# Mutating a minibinder against the succinate dehydrogenase iron-sulfur subunit

The starting design is a 71-residue helical minibinder that rests its second and fourth helices against the iron-sulfur subunit of succinate dehydrogenase.

Target sequence: MKLTLEIWRQAGPTQEGKFETVQVDDAAEQMSILELLDHVNDRLIEEGTEPYAFASDCREGICGTCGLLVNGRPHGPGQNTPACQQRLFQFKDGDTIKLEPFRSAAYPVIKDMIVDRAKLDHVMEQGGYVSMDAGTAPDADTLHVNHETSEYALDHAACIGCGACVASCPNGAAHLFTGAKLVHLSLMPLGKEERGRRARNMVDDLEQNFGHCSLYGECADVCPAGVPLTAVSAVTRERARAAFRGKDD

Starting binder: QLKELYRLLREKFDEDDDYYYLALHLRLTFPKYLDEDTIKRVKEAIENAKTPEEAFYIVREILHKKEEENN

A model of the two together, with the target as the first chain:
């Protein structure tokens, strides 16, 4: 199929970027967006031109590393699908496809379509980690009985850490991400005091380093893991807990 | 006032729900937009809603519209 690509080029975080136009006459409809970029880069390398930088790792939709805007939408047009799994058969011959980095104040551009997502990692460092150093509990992924773990809770904890929610949010809020990770924290075999301290620290970090959540819901709409908007309630429950109970949790 | 919205939802549906906390979040975000007319519209929306989810989305629409009118 024939495609016109508008691809963001930016040499570094302080350099001005621009869209470059690339014609592709031999795209296969079964390619992913990332495979299309690989195809373009193979040609650029043969021509002695700098390849486009983009984030990739597993390409199986599980690691959360891939992330870019496809025609202004994080990950692309397919619902509940990360960029590495978005296929070209969702477009038609002669289409123009615009490829650019996640756009958020939280995500400085490093190069081309690679952004710095360290602010998400910082929330996790405050309490989202799975290490049990403070307790003697086994590894969190040894959770046991399915009847004690509802499908509802697992759906809310399904975040892969990609950051699409922040990129889609008009305010740059990370409440969906943090809410999902708070649900995950609630599933870990931790003591009440440690769980409470981690939750408080994560929400404090969220409010200090990201935009305010007005519940627009763009975050849930673009989530590749299908995390529902109700995951934000975990943030509100933590705030309510602090307001209506003692501070010792 | 803070408790009134939460209490109204609990009375109607007789169960706790994540959508109550989303509605509480909206209440805390837009306190200046909860004038007497807006509270009446919210109460009517909750009375007619069939689920906590429906109630939340109607409340969100009311409050976002008031925000747009004031900004």
């Amino acid at each position: 199929m024939k495609l016109t690509l508008e691809i963001w080029r930016q040499a570094g975080p302080t350099q001005e970027g621009k869209f470059e136009t690339v014609q592709v006459d031999d795209a296969a409809e079964q390619m992913s967006i990332l495979e299309l970029l690989d195809h373009v880069n193979d040609r650029l390398i043969e021509e002695g031109t700098e390849p486009y930088a983009f984030a990739s790792d597993c390409r199986e939709g599980i690691c959360g590393t891939c992330g870019l805007l496809v025609n202004g939408r994080p990950h692309g047009p397919g619902q509940n699908t990360p960029a590495c799994q978005q296929r070209l058969f969702q477009f038609k011959d002669g289409d123009t496809i615009k490829l650019e980095p996640f756009r958020s104040a939280a995500y400085p551009v490093i190069k081309d379509m690679i952004v710095d997502r360290a602010k998400l990692d910082h929330v996790m460092e405050q309490g989202g980690y799975v290490s049990m150093d403070a307790g003697t509990a086994p590894d969190a992924d040894t959770l046991h009985v399915n009847h004690e773990t509802s499908e509802y809770a697992l759906d809310h904890a399904a975040c892969i850490g990609c950051g699409a929610c922040v990129a889609s949010c008009p305010n740059g809020a990370a409440h969906l991400f943090t809410g999902a990770k708070l649900v995950h924290l609630s599933l870990m075999p931790l003591g009440k005091e440690e769980r409470g301290r981690r939750a408080r620290n994560m929400v404090d970090d969220l409010e200090q380093n990201f935009g305010h959540c007005s519940l627009y819901g763009e975050c849930a709409d673009v989530c590749p893991a299908g995390v529902p908007l109700t995951a934000v309630s975990a943030v509100t429950r933590e705030r309510a807990r602090a307001a209506f109970r003692g501070k010792d949790d | 006032q803070l408790k009134e919205l939460y209490r109204l939802l609990r009375e109607k549906f007789d169960e706790d729900d994540d959508y109550y906390y989303l509605a509480l979040h909206l209440r805390l975000t837009f306190p200046k937009y909860l004038d007497e007319d807006t509270i009446k519209r919210v109460k009517e929306a909750i009375e007619n809603a069939k689920t906590p989810e429906e109630a939340f989305y109607i409340v969100r629409e009311i409050l976002h519209k008031k925000e747009e009118e004031n900004n």

On binder helix 2, Asp18 forms a salt bridge with target Arg237, Leu22 lies between target Leu215 and the helix carrying Leu229 and Ser233, and His25 hydrogen-bonds to target Cys213 and Thr236. From helix 4, Phe56, Arg60 and His64 reach the target loop around Leu215. Throughout, residues numbered above 71 are the target's.

However plausible, these structures and binding effects are all computed, not measured. Each step mutates the template, meaning the best design so far.

## Step 1: p.Leu22Met + p.Arg60Phe

With p.Leu22Met + p.Arg60Phe, predicted binding is reduced. Met22 keeps part of leucine's footprint but misses target Val232 and Ser233. Phe60 only grazes Leu215, and its ring cannot replace arginine's hydrogen bonds to the Leu215 and Tyr216 backbone. Either loss could be responsible, and the starting design stays the template.

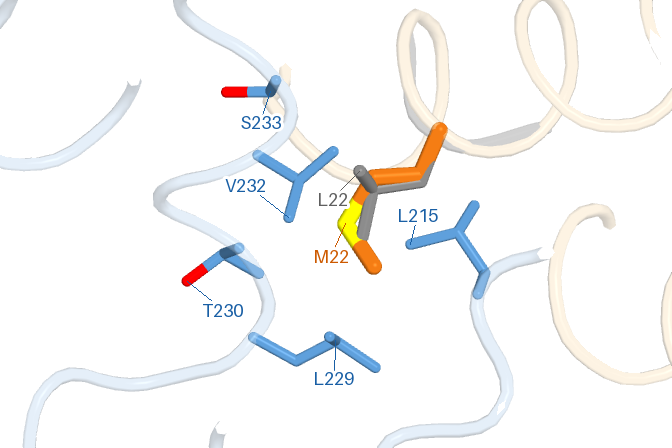
Binder p.Leu22Met beside target Leu215, Val232 and Ser233, with the old side chain gray, the new one orange and target residues blue. Dashes in these pictures mark polar contacts in a single prediction; some don't hold up in repeat predictions, and the text doesn't count them.

## Step 2: p.Asp18Lys + p.Arg60Val

Predicted affinity for p.Asp18Lys + p.Arg60Val decreases sharply, and the binder cannot be reliably placed. In the template, Asp18 pairs with target Arg237 and hydrogen-bonds to Tyr152 and Ser233. Lysine would probably repel that arginine, while valine has no polar side chain to take over Arg60's bonds.

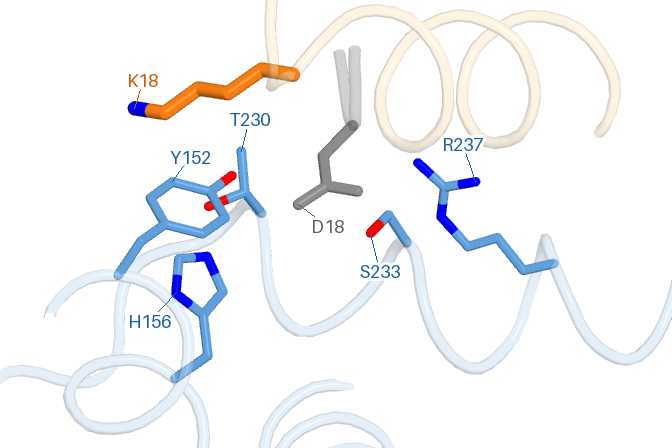
Binder p.Asp18Lys, overlaid on the template's pose, near target Tyr152, Ser233 and Arg237.

## Step 3: p.Tyr21Trp + p.Phe56Thr

The pair p.Tyr21Trp + p.Phe56Thr reduces predicted binding. Trp21 retains tyrosine's contacts with target Ser233, Thr236 and Arg237 and adds Ala240. Small, polar Thr56, however, gives up phenylalanine's packing against Leu215 and Leu229, and binder Arg60 loses its bond to Tyr216. Uncovering those leucines may cost more than the larger ring gains.

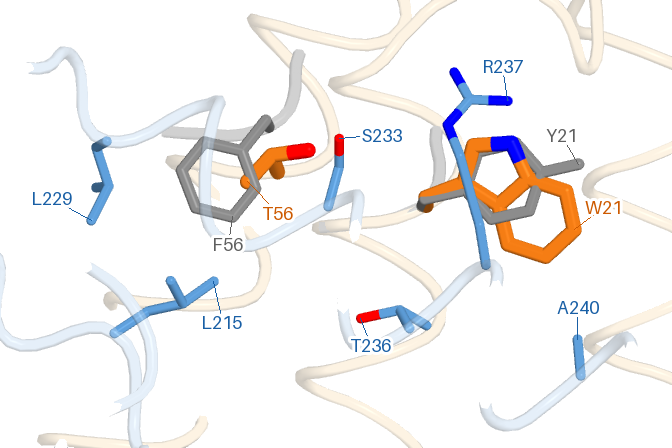
Binder p.Tyr21Trp + p.Phe56Thr with target Leu215, Leu229, Thr236 and Ala240.

## Step 4: p.Asp18Asn + p.His25Met

After p.Asp18Asn + p.His25Met, predicted binding is greatly reduced, with no trustworthy model of the complex. Asparagine resembles aspartate in shape but lacks the charge for target Arg237. Methionine is unlikely to reproduce histidine's hydrogen bonds to Thr236 and the Cys213 backbone. Both polar anchors are presumably weakened at once.

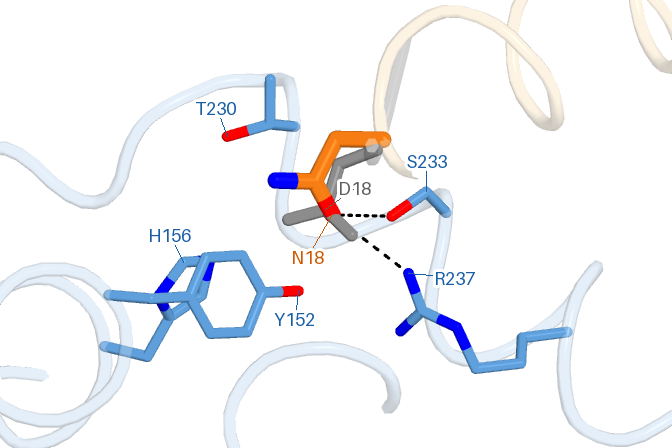
Binder p.Asp18Asn near target Tyr152, Ser233 and Arg237.

## Step 5: p.Asp18Thr + p.Tyr57Ile

Combining p.Asp18Thr + p.Tyr57Ile decreases predicted affinity steeply and leaves the binding geometry uncertain. Binder Tyr57 only brushes target Leu229, so suspicion falls on neutral Thr18, which cannot form the salt bridge. An effect of Ile57 on the binder's own fold remains possible.

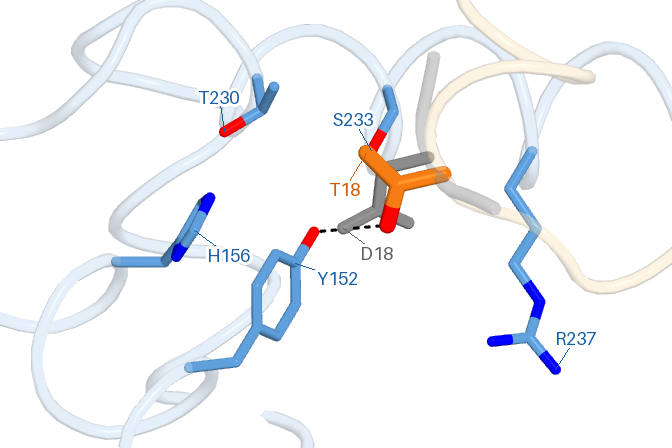
Binder p.Asp18Thr with target Tyr152, Thr230 and Arg237.

## Step 6: p.Leu24His + p.Leu26Arg

Predicted binding with p.Leu24His + p.Leu26Arg is heavily reduced, and no dependable arrangement emerges. In the template, these helix 2 leucines rest on target Thr236 and Leu215, respectively. Polar replacements probably suit them poorly, especially a charge beside the hydrophobic Leu215.

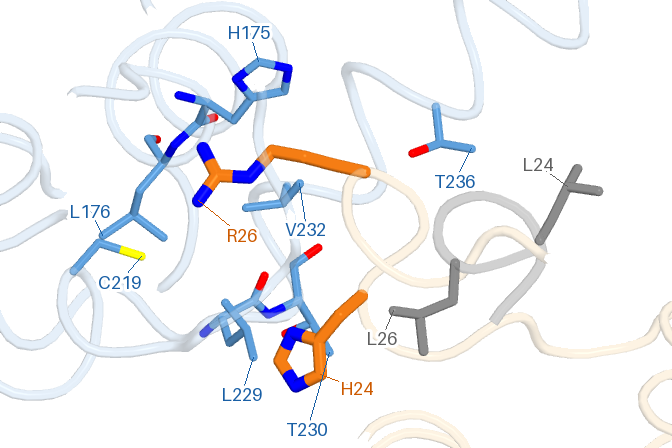
Binder p.Leu24His + p.Leu26Arg, overlaid on the template's pose, with target Leu229, Val232 and Thr236.

## Step 7: p.Asp18Glu + p.Leu26Ala

For p.Asp18Glu + p.Leu26Ala, predicted affinity decreases by a wide margin. Glu18 preserves the salt bridge to target Arg237 but loses the hydrogen bonds to Tyr152 and Ser233, suggesting that length matters as well as charge. Ala26 hardly reaches Leu215, and binder Leu22 loses touch with Leu215 and Leu229, so poorer packing may share the blame.

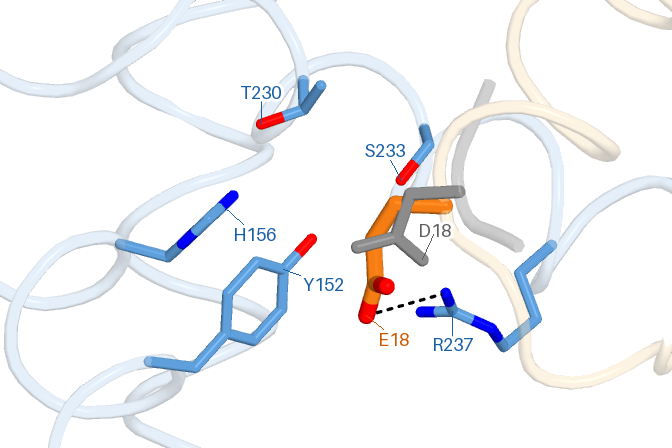
Binder p.Asp18Glu beside target Tyr152, Ser233 and Arg237.

## Step 8: p.Lys3Arg + p.Arg27Met

With p.Lys3Arg + p.Arg27Met, predicted binding is improved, and this variant becomes the template. On helix 1, Arg3 touches target Lys247 despite their like charges, whereas Lys3 has no lasting partner. Position 27 stays off the target. Binder Tyr6 and Phe30 gain contacts with Phe244 and Ser214, but both also appear in step 3, so the contacts leave the gain largely unexplained.

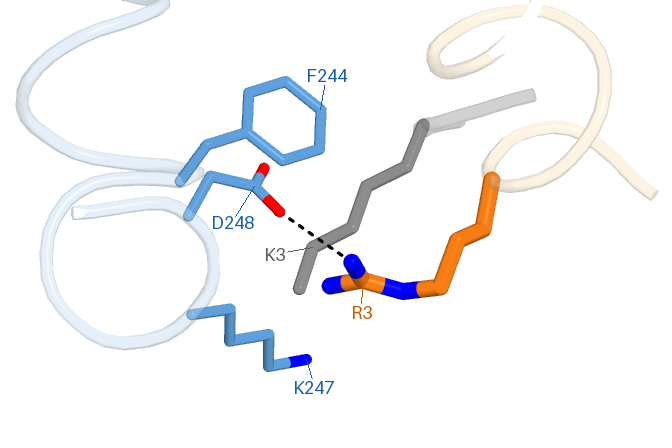
Binder p.Lys3Arg near target Phe244, Lys247 and Asp248, with the old binder overlaid on the new pose.

## Step 9: p.Arg3Leu + p.Leu22Asn

Introducing p.Arg3Leu + p.Leu22Asn decreases predicted affinity. Leu3 trades the like-charge encounter for packing against target Phe244, which looks favorable. Asn22 keeps Leu215 and hydrogen-bonds to the Leu229 and Ser233 backbone, but surrenders leucine's broad packing along that helix. The site seems to prefer nonpolar bulk.

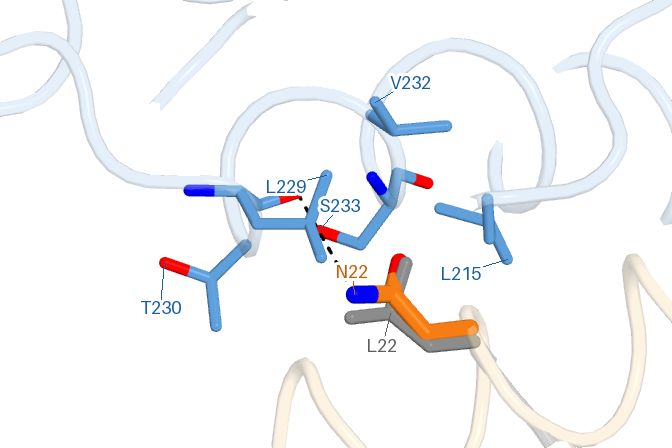
Binder p.Leu22Asn among target Leu215, Leu229 and Ser233.

## Step 10: p.Arg10Asn + p.Arg60Thr

The mutations p.Arg10Asn + p.Arg60Thr reduce predicted binding. On helix 1, Asn10 drops a salt bridge to target Asp248, while Thr60 loses the backbone hydrogen bonds to Leu215 and Tyr216. Neither replacement holds any target contact, probably because both lack arginine's reach and charge.

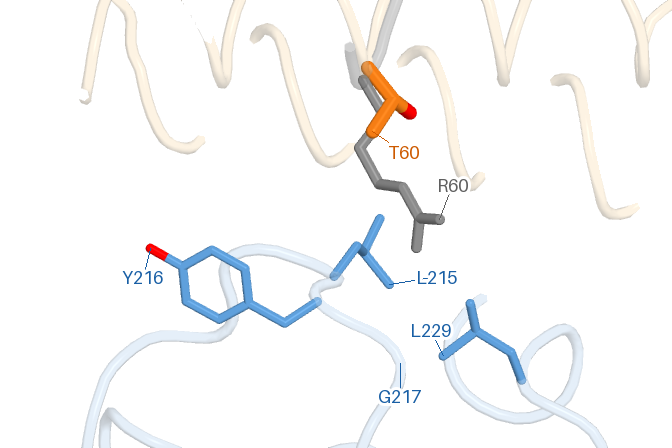
Binder p.Arg60Thr with target Leu215, Tyr216 and Gly217.

## Step 11: p.Asp16Pro + p.Leu22Tyr

Predicted affinity for p.Asp16Pro + p.Leu22Tyr decreases greatly. Proline, which constrains the backbone, replaces a loop residue just before helix 2, and that residue's backbone hydrogen bond to target Arg237 disappears. Tyr22 bonds to the Thr230 backbone but leaves Val232 and Ser233. Binder Asp18 and Tyr19 also lose packing, hinting that the helix sits less snugly.

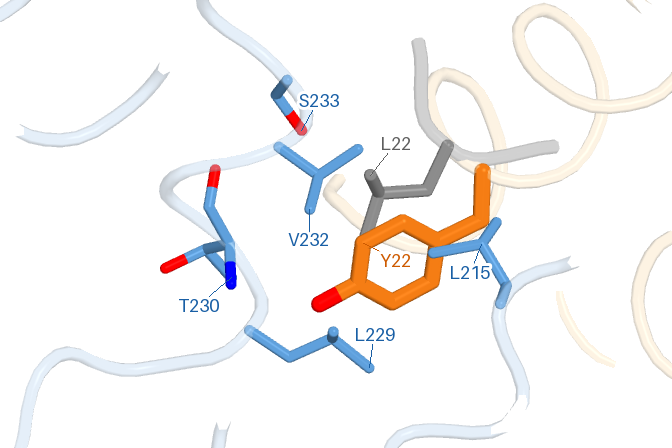
Binder p.Leu22Tyr beside target Leu215, Thr230 and Val232.

## Step 12: p.Met27Phe + p.Lys50Asp

After p.Met27Phe + p.Lys50Asp, predicted affinity increases, and both mutations join the template. Neither position 27 on helix 2 nor position 50 in a loop engages the target, before or after. Binder Arg3 stops pressing against Lys247, but the contacts offer no clear explanation. Internal packing or overall charge may contribute.

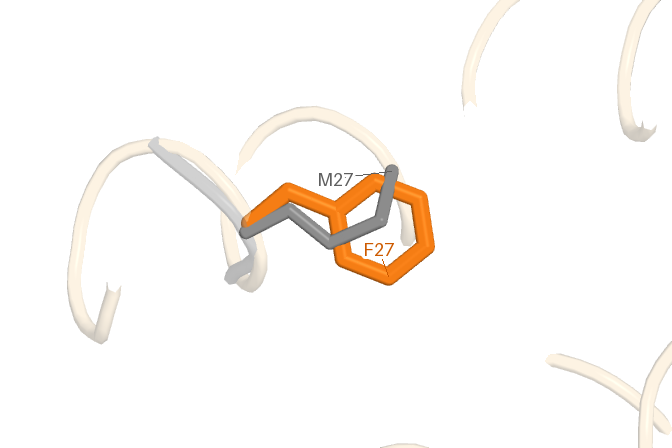
Binder p.Met27Phe, with no target residue near enough to draw.

## Step 13: p.Ala23Val + p.Pro31Ala

Predicted binding with p.Ala23Val + p.Pro31Ala is improved, so both are carried forward. Old and new residues alike lack persistent target contacts, which suggests an indirect benefit. Alanine suits a helix better than proline, and valine may fill space within the binder, so either could steady helix 2.

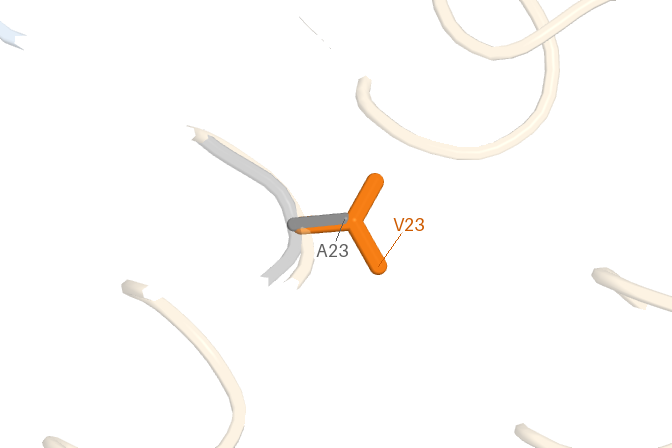
Binder p.Ala23Val, with no target residue in drawing range.

## Step 14: p.Tyr21Met + p.Leu22Tyr

With p.Tyr21Met + p.Leu22Tyr, predicted affinity decreases. Met21 meets the same target residues as tyrosine. Tyr22 gains Leu229 and a bond to the Thr230 backbone, but again abandons Val232 and Ser233. Binder Asp16 and Asp18 lose their hydrogen bonds to the target. As in step 11, the bulky ring may be disturbing its neighbors.

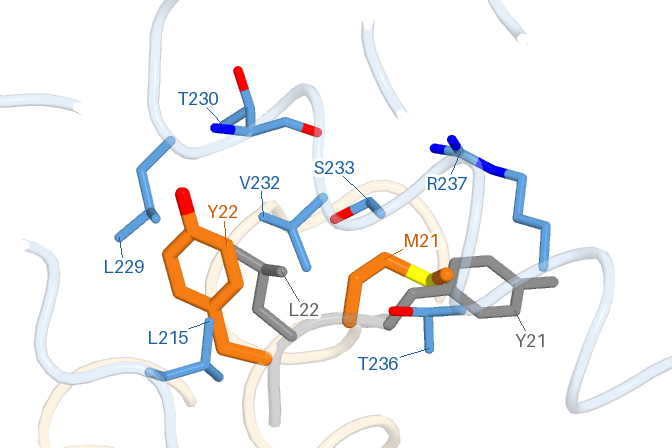
Binder p.Tyr21Met + p.Leu22Tyr against target Leu215, Thr230, Ser233 and Arg237.

## Step 15: p.Leu2Ile + p.Arg3Lys

The pair p.Leu2Ile + p.Arg3Lys leaves predicted binding essentially unchanged, and the template is kept. Both swaps are conservative, and neither helix 1 position holds a stable target contact in the current template or the variant.

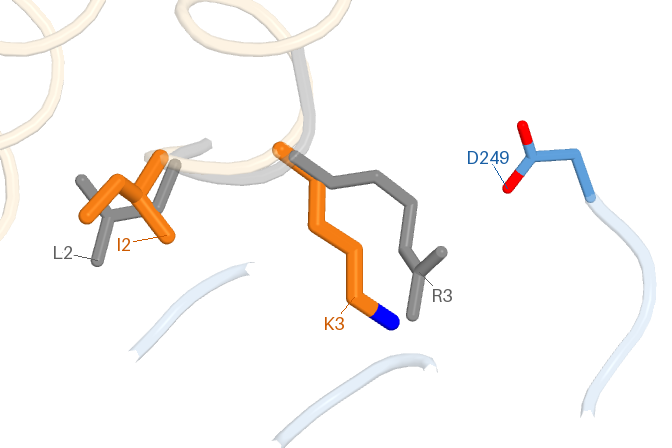
Binder p.Leu2Ile + p.Arg3Lys near target Asp249.

## The resulting design

The best design is the template from step 13, carrying p.Lys3Arg + p.Ala23Val + p.Arg27Phe + p.Pro31Ala + p.Lys50Asp relative to the start.

Final binder: QLRELYRLLREKFDEDDDYYYLVLHLFLTFAKYLDEDTIKRVKEAIENADTPEEAFYIVREILHKKEEENN

Its predicted binding is greatly improved over the starting design, and its interface is modelled with confidence. None of the mutated residues keeps a steady target contact. The original anchors remain, joined by binder Asp16, Thr29, Phe30 and Glu67, which meet target Arg237, Cys213, Ser214 and Tyr216, respectively.

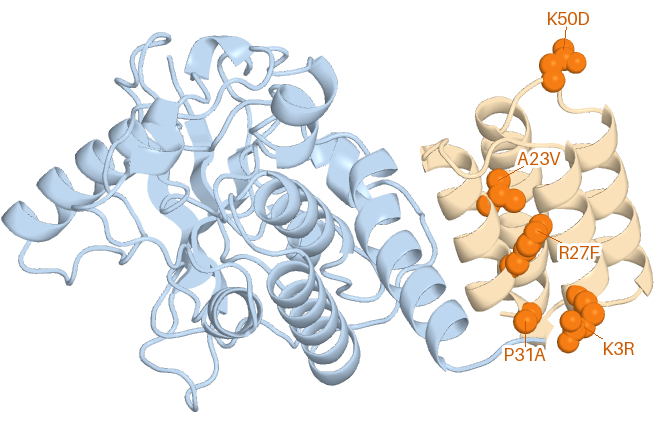
The whole final complex, with the target pale blue, the binder pale orange and side chains that differ from the start as orange spheres.

## What this target wants from a binder

Because mutations come in pairs, preferences at single positions are inferences. The predictions most consistently favor a short, acidic Asp18 facing target Arg237, Tyr152 and Ser233, since every variant replacing it fares far worse. Around target Leu215, they favor hydrophobic cover from binder Leu22, Leu26 and Phe56. His25 and Arg60 supply hydrogen bonds to the backbone of the same target loop, while Tyr21 and Leu24 cover Thr236.

The predictions disfavor changing the charge or length at position 18, replacing Leu22 with polar, bulkier or more flexible residues, making the hydrophobic cover smaller or more polar, and removing Arg60's long hydrogen-bond donor. They favor keeping this binding face intact and varying the positions behind and beside it.